# Fitting a nanobody to a HicB antitoxin

How does a binder grip a surface where greasy side chains lie among charged ones? The target, a type II toxin-antitoxin system HicB family antitoxin from an Omnitrophica bacterium, poses this problem across its strands and helices: a partner must cover aromatic and aliphatic groups while accommodating the many carboxylates nearby.

Target sequence: MPNTIEIDGFEAAINYDSDLKMFRGEFLGMNGGVDFYARDSEDLEKEALLSLKVFFQMCQEDGVKPQKTD

Starting nanobody (VHH) sequence: EVQLVESGGGLVQPGGSLRLSCAASDYSFIPIFMGWYRQAPGKGREFVAAIFLSGRKYYADSVKGRFTISRDNSKNTVYLQMNSLRAEDTAVYYCAAHFVYLEDSLYWGQGTQVTVSS

Predicted complex (target, then binder):
């Protein structure tokens, strides 16, 4: 079963990374890497929102659409 | 490409202090997290401390109160201040980071040796 959550209208997959010993999330369907990490699951949404904001800013600066079309 | 460079390791007596630094080679990438891991001979790699994009900090229980992680975002540099060092802190310390925008890009430094010996 995929562990996905919706954050700010965007879908992210969540897994525990045993090598790093922390949660790792990744937004799906994006034109670039949008990852976030937290040791506590309660911090995941906050880290995700910040990562997403940085990603959108970089896309704007590069002239790249943030989400993949279709 | 981004490279992580650790420095500040060395030999120190029990009760001493060291300050580790880890710098990213390219300031144009924003770190999602930066952290420290360590590996003693014959042991698995152990989490030590991390600082996340939000500024949230975490420490392994074995170092809490003795180690302090901090960062300088203008230089993409993370520091680990290690106080009250013990023999059990002896290990190679590795810096790890993942950066926004770079797909599947987890980076590890080559490590810096910390030896605590009387």
């Amino acid at each position: 079963m995929p562990n996905t959550i919706e954050i700010d209208g965007f879908e992210a997959a969540i897994n525990y990374d045993s090598d790093l010993k922390m949660f790792r999330g990744e937004f799906l369907g994006m034109n670039g890497g949008v990852d976030f990490y937290a040791r506590d699951s309660e911090d995941l949404e906050k880290e995700a929102l910040l990562s997403l904001k940085v990603f959108f800013q970089m896309c704007q600066e590069d002239g790249v659409k943030p989400q993949k079309t279709d | 490409e981004v490279q992580l460079v650790e420095s500040g390791g060395g030999l120190v007596q029990p009760g001493g202090s060291l300050r580790l630094s880890c710098a990213a080679s390219d300031y144009s990438f924003i770190p999602i997290f930066m952290g420290w891991y360590r590996q003693a001979p014959g042991k698995g790699r152990e989490f030590v401390a991390a600082i996340f994009l939000s500024g949230r900090k975490y420490y392994a229980d074995s170092v809490k109160g003795r180690f302090t992680i901090s960062r300088d975002n203008s230089k993409n540099t993370v520091y680990l201040q290690m106080n009250s060092l013990r023999a059990e802190d002896t290990a190679v310390y590795y810096c790890a980071a993942h950066f926004v925008y770079l797909e599947d890009s987890l980076y590890w430094g080559q490590g810096t040796q910390v030896t605590v010996s009387s």

All structures and outcomes here are computed rather than measured, with each effect drawn from comparing predicted interfaces. Each step makes a substitution in the reference, the best binder design so far. Numbering runs sequentially along each chain and follows no antibody scheme.

1. Problem: Asp104, in the binder's CDR3 loop, has no steady target contact. With serine in its place, is the binder predicted to become less sticky? Solution: No, about equally sticky. Serine hydrogen-bonds to target Asp35, but the bond may do little more than replace one to water. The reference stays.

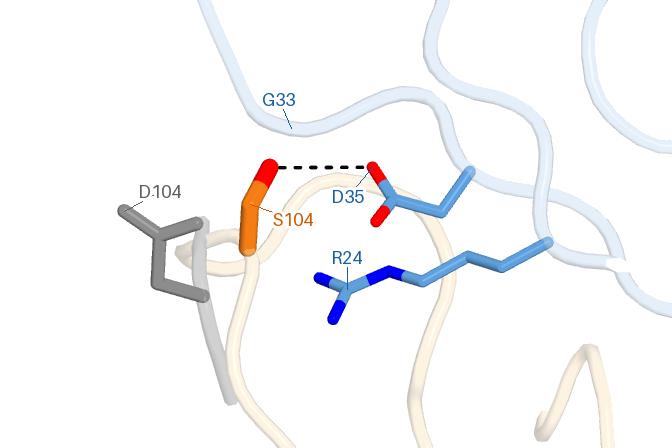
Serine (orange) in place of binder Asp104 (gray), with target Arg24, Gly33 and Asp35 (blue). The close-ups each come from a single predicted structure, whose polar contacts are dashed; the text counts only contacts that most of the models share.

2. Problem: Tyr58 in CDR2 rests against target Arg39 and Asp40 and hydrogen-bonds to Asp40 and Asp43. Does arginine in its place weaken predicted binding? Solution: Yes, greatly, and it is discarded. No reliable bound arrangement emerges, so any explanation is tentative, but the new positive charge may be repelled by target Arg39.

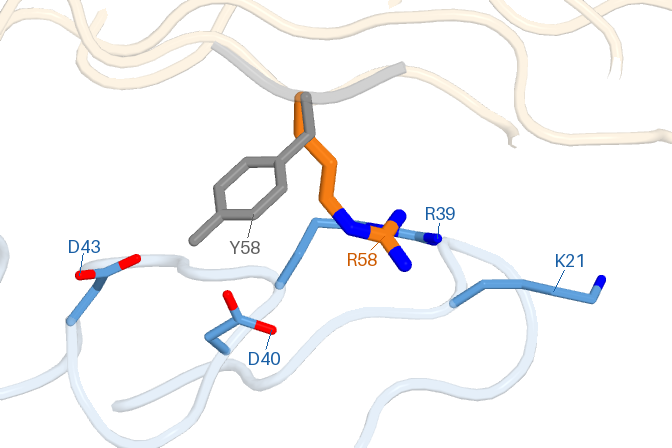
Arginine in place of binder Tyr58, overlaid on the reference pose, with target Arg39, Asp40 and Asp43.

3. Problem: Tyr101 in CDR3 lies against target Phe55, Met58, Cys59 and Asp62, hydrogen-bonds to Asp62, and pairs backbones with Gly33. Is glutamine in place of Tyr101 expected to enhance affinity, reduce it or be neutral? Solution: To reduce it sharply, so tyrosine stays. The variant cannot be placed with confidence. Flexible, polar glutamine probably cannot cover this largely hydrophobic patch as a ring does.

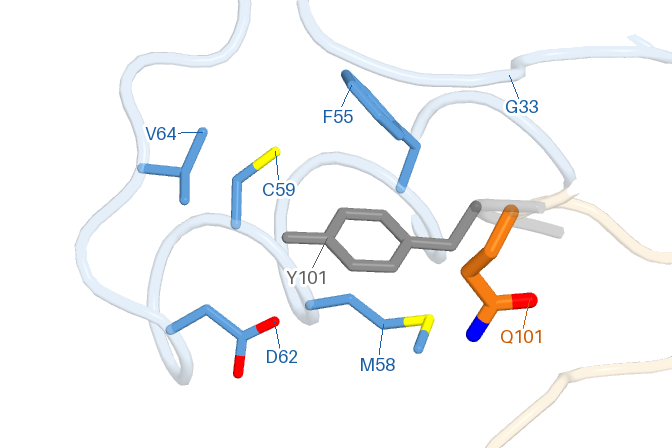
Glutamine in place of binder Tyr101, overlaid on the reference pose, with target Phe55, Met58 and Asp62.

4. Problem: Ser54 in CDR2 touches target Lys46 and hydrogen-bonds to Glu47 through both backbone and side chain. With proline in place of Ser54, is the modelled binder less sticky? Solution: Yes, far less, and serine is kept. The binding geometry becomes uncertain. Proline has neither a backbone NH nor a hydroxyl, so it presumably forfeits both bonds.

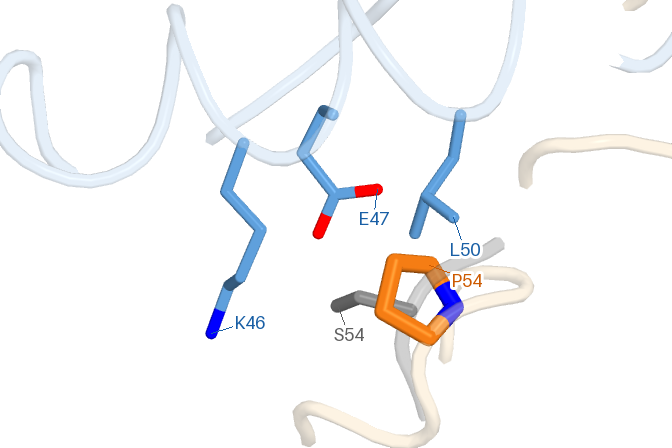
Proline in place of binder Ser54, overlaid on the reference pose, with target Lys46 and Glu47.

5. Problem: Ser28 in CDR1 only grazes target Met58. Does arginine in place of Ser28 make a weaker binder? Solution: No, a stronger one is predicted. Arginine lies along target Met58 and forms salt bridges with Glu61 and Asp62. Its length and charge appear to suit acidic groups beyond serine's reach. This variant becomes the reference.

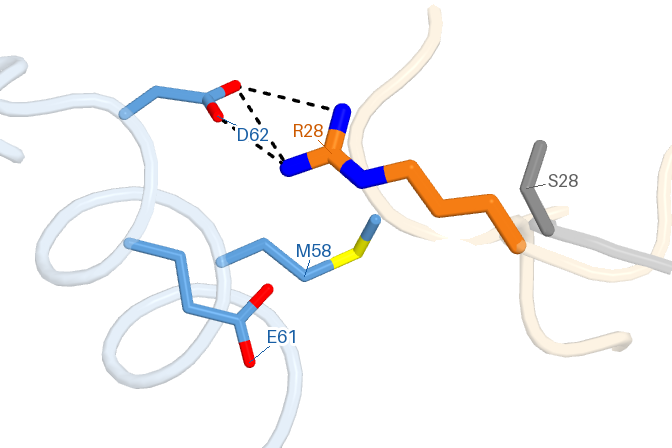
Arginine in place of binder Ser28, with target Met58, Glu61 and Asp62.

6. Problem: Binder Tyr101 covers the target patch around Phe55 and Met58. How would you categorise alanine in its place: affinity-enhancing, reducing or neutral? Solution: Reducing, by prediction, and it is dropped. The backbone bond to target Gly33 survives, but the ring's contacts vanish, and binder Arg28 loses its packing and both salt bridges. The ring may therefore also help position that arginine.

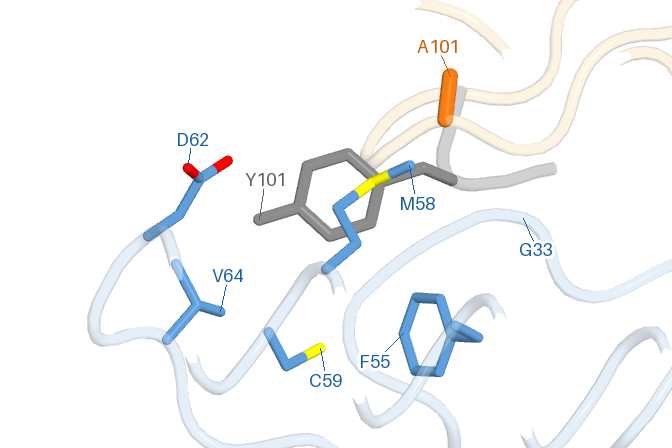
Alanine in place of binder Tyr101, with target Gly33, Phe55, Met58 and Asp62.

7. Problem: His98 in CDR3 touches and hydrogen-bonds to target Asp35 and Tyr37. With aspartate in its place, is the binder expected to be less sticky? Solution: No, about as sticky, and the reference stands. Aspartate keeps both interactions with target Tyr37, perhaps enough to tolerate the like charge of target Asp35 nearby. Binder Arg28 loses its bridge to target Glu61.

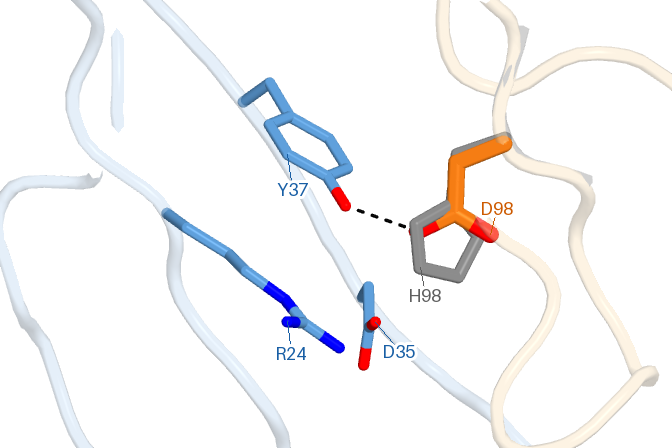
Aspartate in place of binder His98, with target Arg24, Asp35 and Tyr37.

8. Problem: Binder Arg28 contacts target Met58 and bridges to Glu61 and Asp62. Does glutamine in place of Arg28 weaken computed binding? Solution: Yes, so arginine remains. Glutamine merely brushes target Met58, as serine does. Both neutral residues fall short, which suggests that reaching the acidic pair with a positive charge matters.

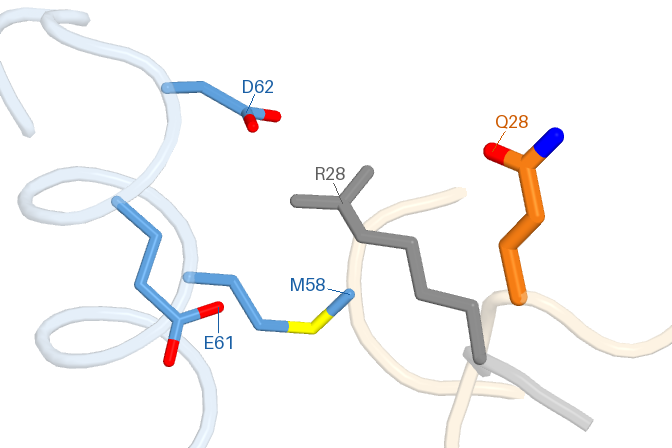
Glutamine in place of binder Arg28, with target Met58, Glu61 and Asp62.

9. Problem: Phe52 in CDR2 nestles against target Met22, Tyr37 and Ala38. Is aspartate in place of Phe52 enhancing, reducing or neutral for predicted affinity? Solution: Strongly reducing, and it is rejected. No dependable complex is found. A likely cause is the cost of burying a carboxylate where a nonpolar ring fits.

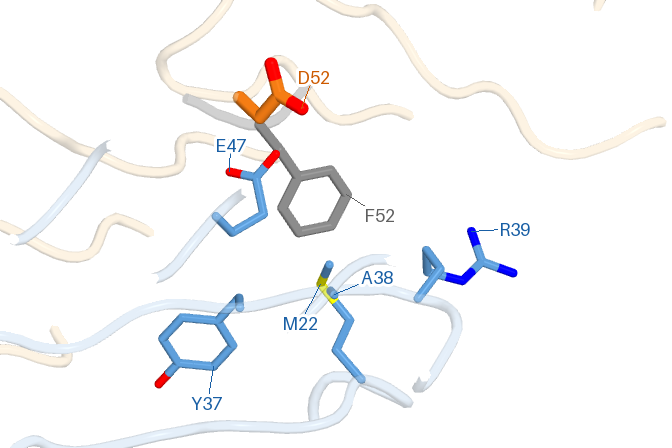
Aspartate in place of binder Phe52, with target Met22, Tyr37 and Ala38.

10. Problem: Val100 in CDR3 leans on target Val54 and Phe55. With glycine in place of Val100, does the binder become less sticky? Solution: No, predicted stickiness is similar, and valine stays. Glycine only skims target Gly33, and binder Arg28 and Glu103 lose contacts with target Glu61 and Gly32, respectively. Binder Asp104 settles against target Gly33, though near acidic Glu26 and Asp35. The loop may compensate by rearranging.

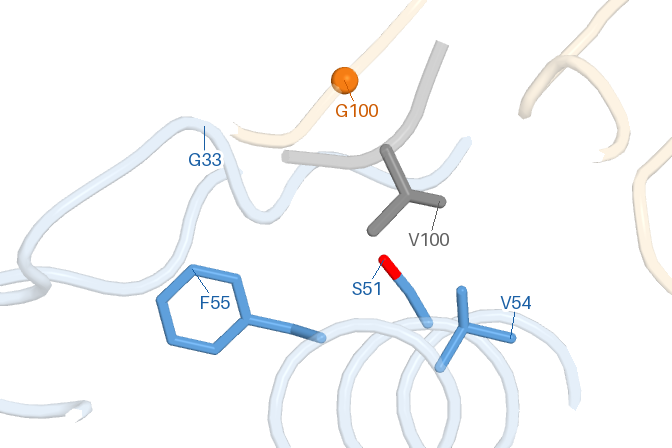
Glycine in place of binder Val100, with target Gly33, Val54 and Phe55.

11. Problem: Binder Tyr58 still touches target Arg39 and Asp40, with hydrogen bonds to Asp40 and Asp43. Does glycine in place of Tyr58 make a weaker binder? Solution: No, the prediction is a stronger one, which becomes the reference. Glycine hardly reaches target Arg39, while binder Arg28 and Phe33 let go of target Glu61 and Leu20, respectively. The contacts do not explain the gain. Relief of crowding is possible, and would fit the result with bulky arginine.

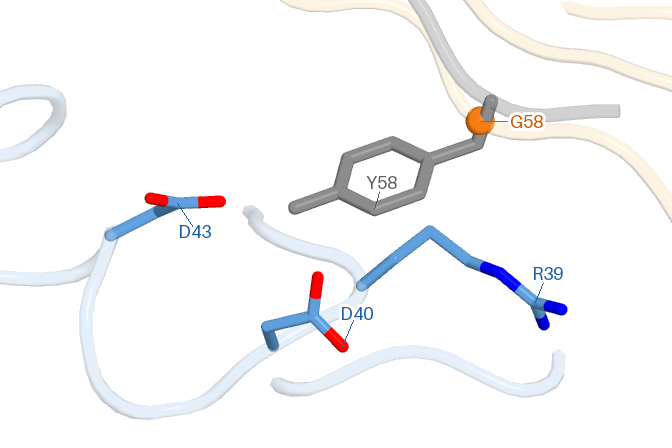
Glycine in place of binder Tyr58, with target Arg39, Asp40 and Asp43.

12. Problem: Glu103 in CDR3 sits against target Gly32. Is arginine in place of Glu103 affinity-enhancing, reducing or neutral? Solution: Roughly neutral as computed, so it is not adopted. Arginine keeps that contact and hydrogen-bonds to the backbone of target Met30, and the Arg28 and Phe33 contacts lost in step 11 return. Repulsion from nearby target Lys68 may cancel these gains.

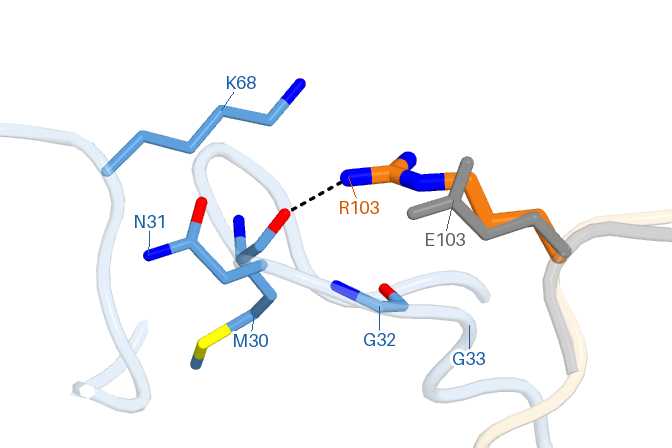
Arginine in place of binder Glu103, with target Met30, Gly32 and Lys68.

13. Problem: Leu53 in CDR2 meets target Leu50 and Ser51, and its backbone hydrogen-bonds to target Glu47. With tryptophan in place of Leu53, is the modelled binder less sticky? Solution: Yes, much less, and leucine is retained. Tryptophan keeps only the Leu50 contact, and binder Ile32 leaves target Phe36. Despite new contacts elsewhere, the large ring seems to push the backbone out of bonding position.

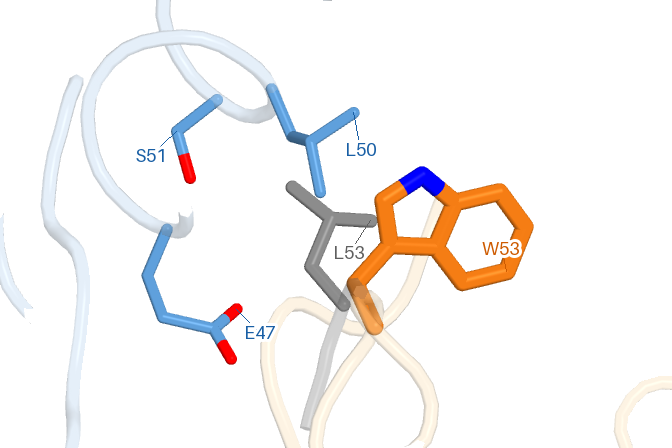
Tryptophan in place of binder Leu53, with target Glu47, Leu50 and Ser51.

14. Problem: Binder Phe52 now contacts target Met22, Tyr37, Ala38 and Arg39. Does tryptophan in place of Phe52 weaken predicted binding? Solution: Yes, by a wide margin, so the reference holds. Tryptophan trades target Ala38 for Glu47 and hydrogen-bonds to the backbone of target Tyr37. Other contacts appear too, but binder Ile32 loses target Asp35, Phe36 and Tyr37. The extra bulk probably pries CDR1 off this strand.

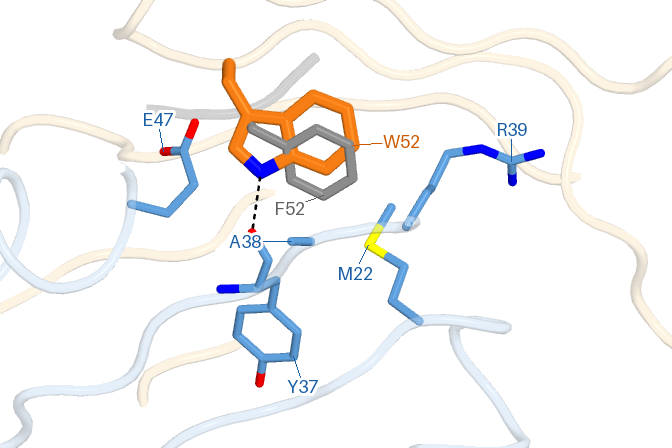
Tryptophan in place of binder Phe52, with target Met22, Tyr37, Arg39 and Glu47.

15. Problem: Phe33 in CDR1 presses on target Met22 and Tyr37. Is proline in place of Phe33 expected to enhance affinity, reduce it or be neutral? Solution: To reduce it, and it is set aside. Proline touches only target Tyr37. Binder Phe52 gains target Glu47, but binder Ile32 again leaves the strand. Lost packing and a constrained backbone may both contribute.

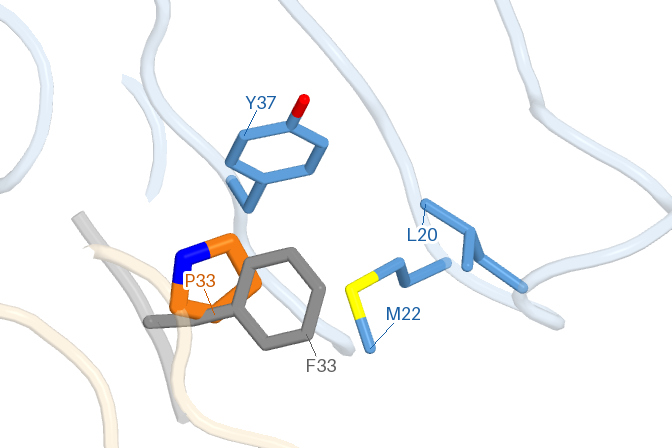
Proline in place of binder Phe33, with target Leu20, Met22 and Tyr37.

16. Problem: Binder Tyr101 retains its bond to target Gly33 and its seat on Phe55, Met58, Cys59 and Asp62. With glycine in its place, is the binder predicted to be less sticky? Solution: Yes, far less, so tyrosine stays. No trustworthy pose results. Glycine removes the ring and may also loosen the backbone pairing that alanine preserves.

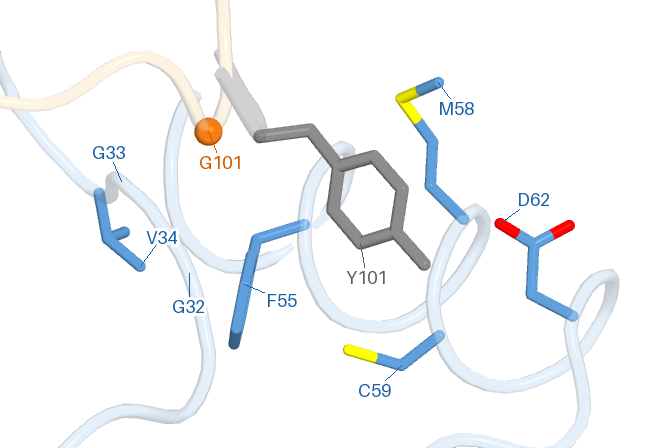
Glycine in place of binder Tyr101, overlaid on the reference pose, with target Gly33, Phe55 and Asp62.

17. Problem: Ile32 in CDR1 lies across target Asp35, Phe36 and Tyr37. Does alanine in place of Ile32 make a weaker binder? Solution: No, computed binding is stronger, and this becomes the reference. Alanine touches only target Tyr37, while binder Phe33 regains target Leu20. A smaller side chain may let the neighbouring ring seat more comfortably.

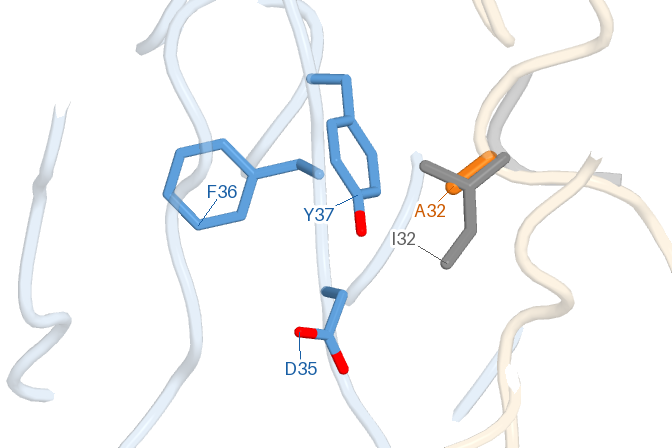
Alanine in place of binder Ile32, with target Asp35, Phe36 and Tyr37.

18. Problem: Phe29 in CDR1 rests on target Met58. How would you categorise leucine in place of Phe29: affinity-enhancing, reducing or neutral? Solution: About neutral in the prediction, leaving the reference unchanged. Leucine makes only glancing contact with that methionine, suggesting that this packing contributes little.

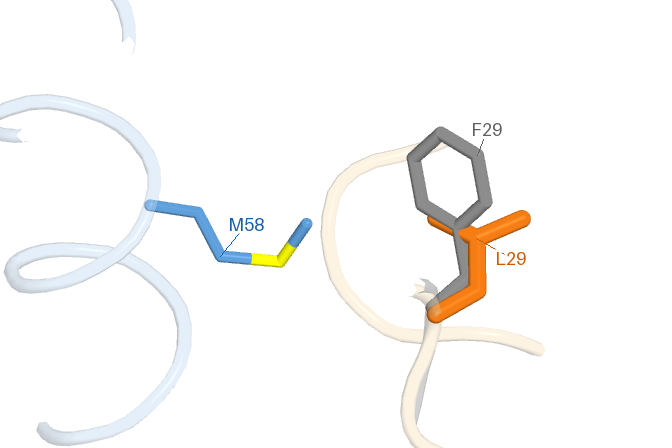
Leucine in place of binder Phe29, with target Met58.

19. Problem: Binder Phe33 now spans target Leu20, Met22 and Tyr37. With valine in place of Phe33, is the binder expected to be less sticky? Solution: Yes, and phenylalanine is kept. Valine holds target Met22 and Tyr37, but both it and binder Trp108 miss target Leu20. Like proline, it appears too short to cover the whole patch.

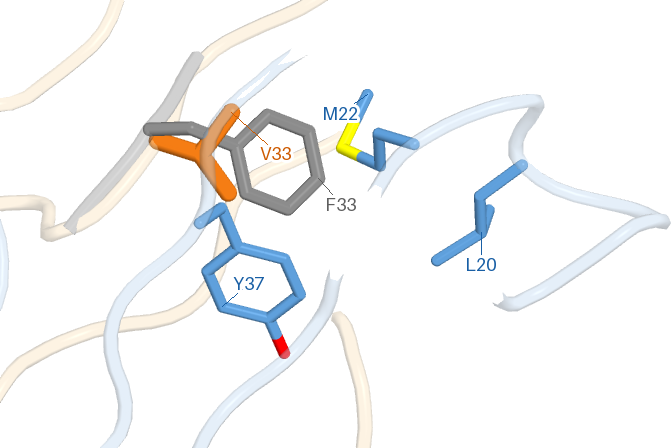
Valine in place of binder Phe33, with target Leu20, Met22 and Tyr37.

The best design carries arginine in place of Ser28, alanine in place of Ile32 and glycine in place of Tyr58. It is predicted to bind far better than the starting nanobody, with a confidently modelled interface.

Final sequence: EVQLVESGGGLVQPGGSLRLSCAASDYRFIPAFMGWYRQAPGKGREFVAAIFLSGRKGYADSVKGRFTISRDNSKNTVYLQMNSLRAEDTAVYYCAAHFVYLEDSLYWGQGTQVTVSS

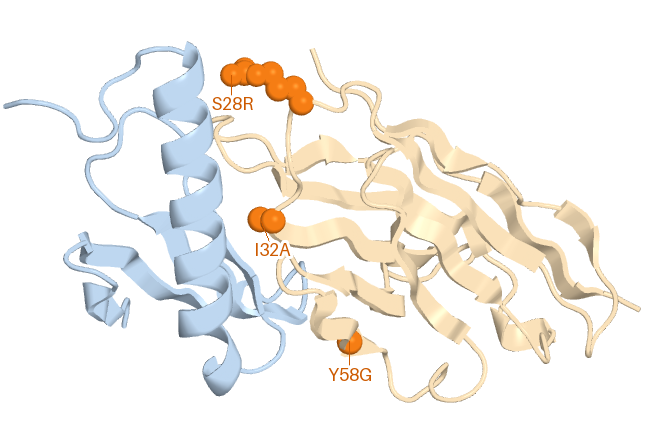
The final complex, with the target pale blue, the binder pale orange and side chains that differ from the start as orange spheres.

For this target, the predictions favor a binder anchored by aromatic rings: Tyr101 on the target helix around Phe55 and Met58, Phe52 against target Met22 and Tyr37, and Phe33 reaching on to target Leu20. They also favor binder Leu53 and Ser54, which offer hydrogen bonds to target Glu47, and a long, positive side chain at binder position 28, facing target Glu61 and Asp62. Small residues are preferred at binder positions 32 and 58, even though they touch less of the target. Binder positions 29, 98, 100, 103 and 104 each tolerate the one substitution tried, without clear gain.

In the binder, the predictions argue against removing the anchoring rings, forcing tryptophan into position 52 or 53, putting proline at 33 or 54, or placing arginine at 58. Added contacts and added positive charge appear to help only where the surrounding surface can accommodate them.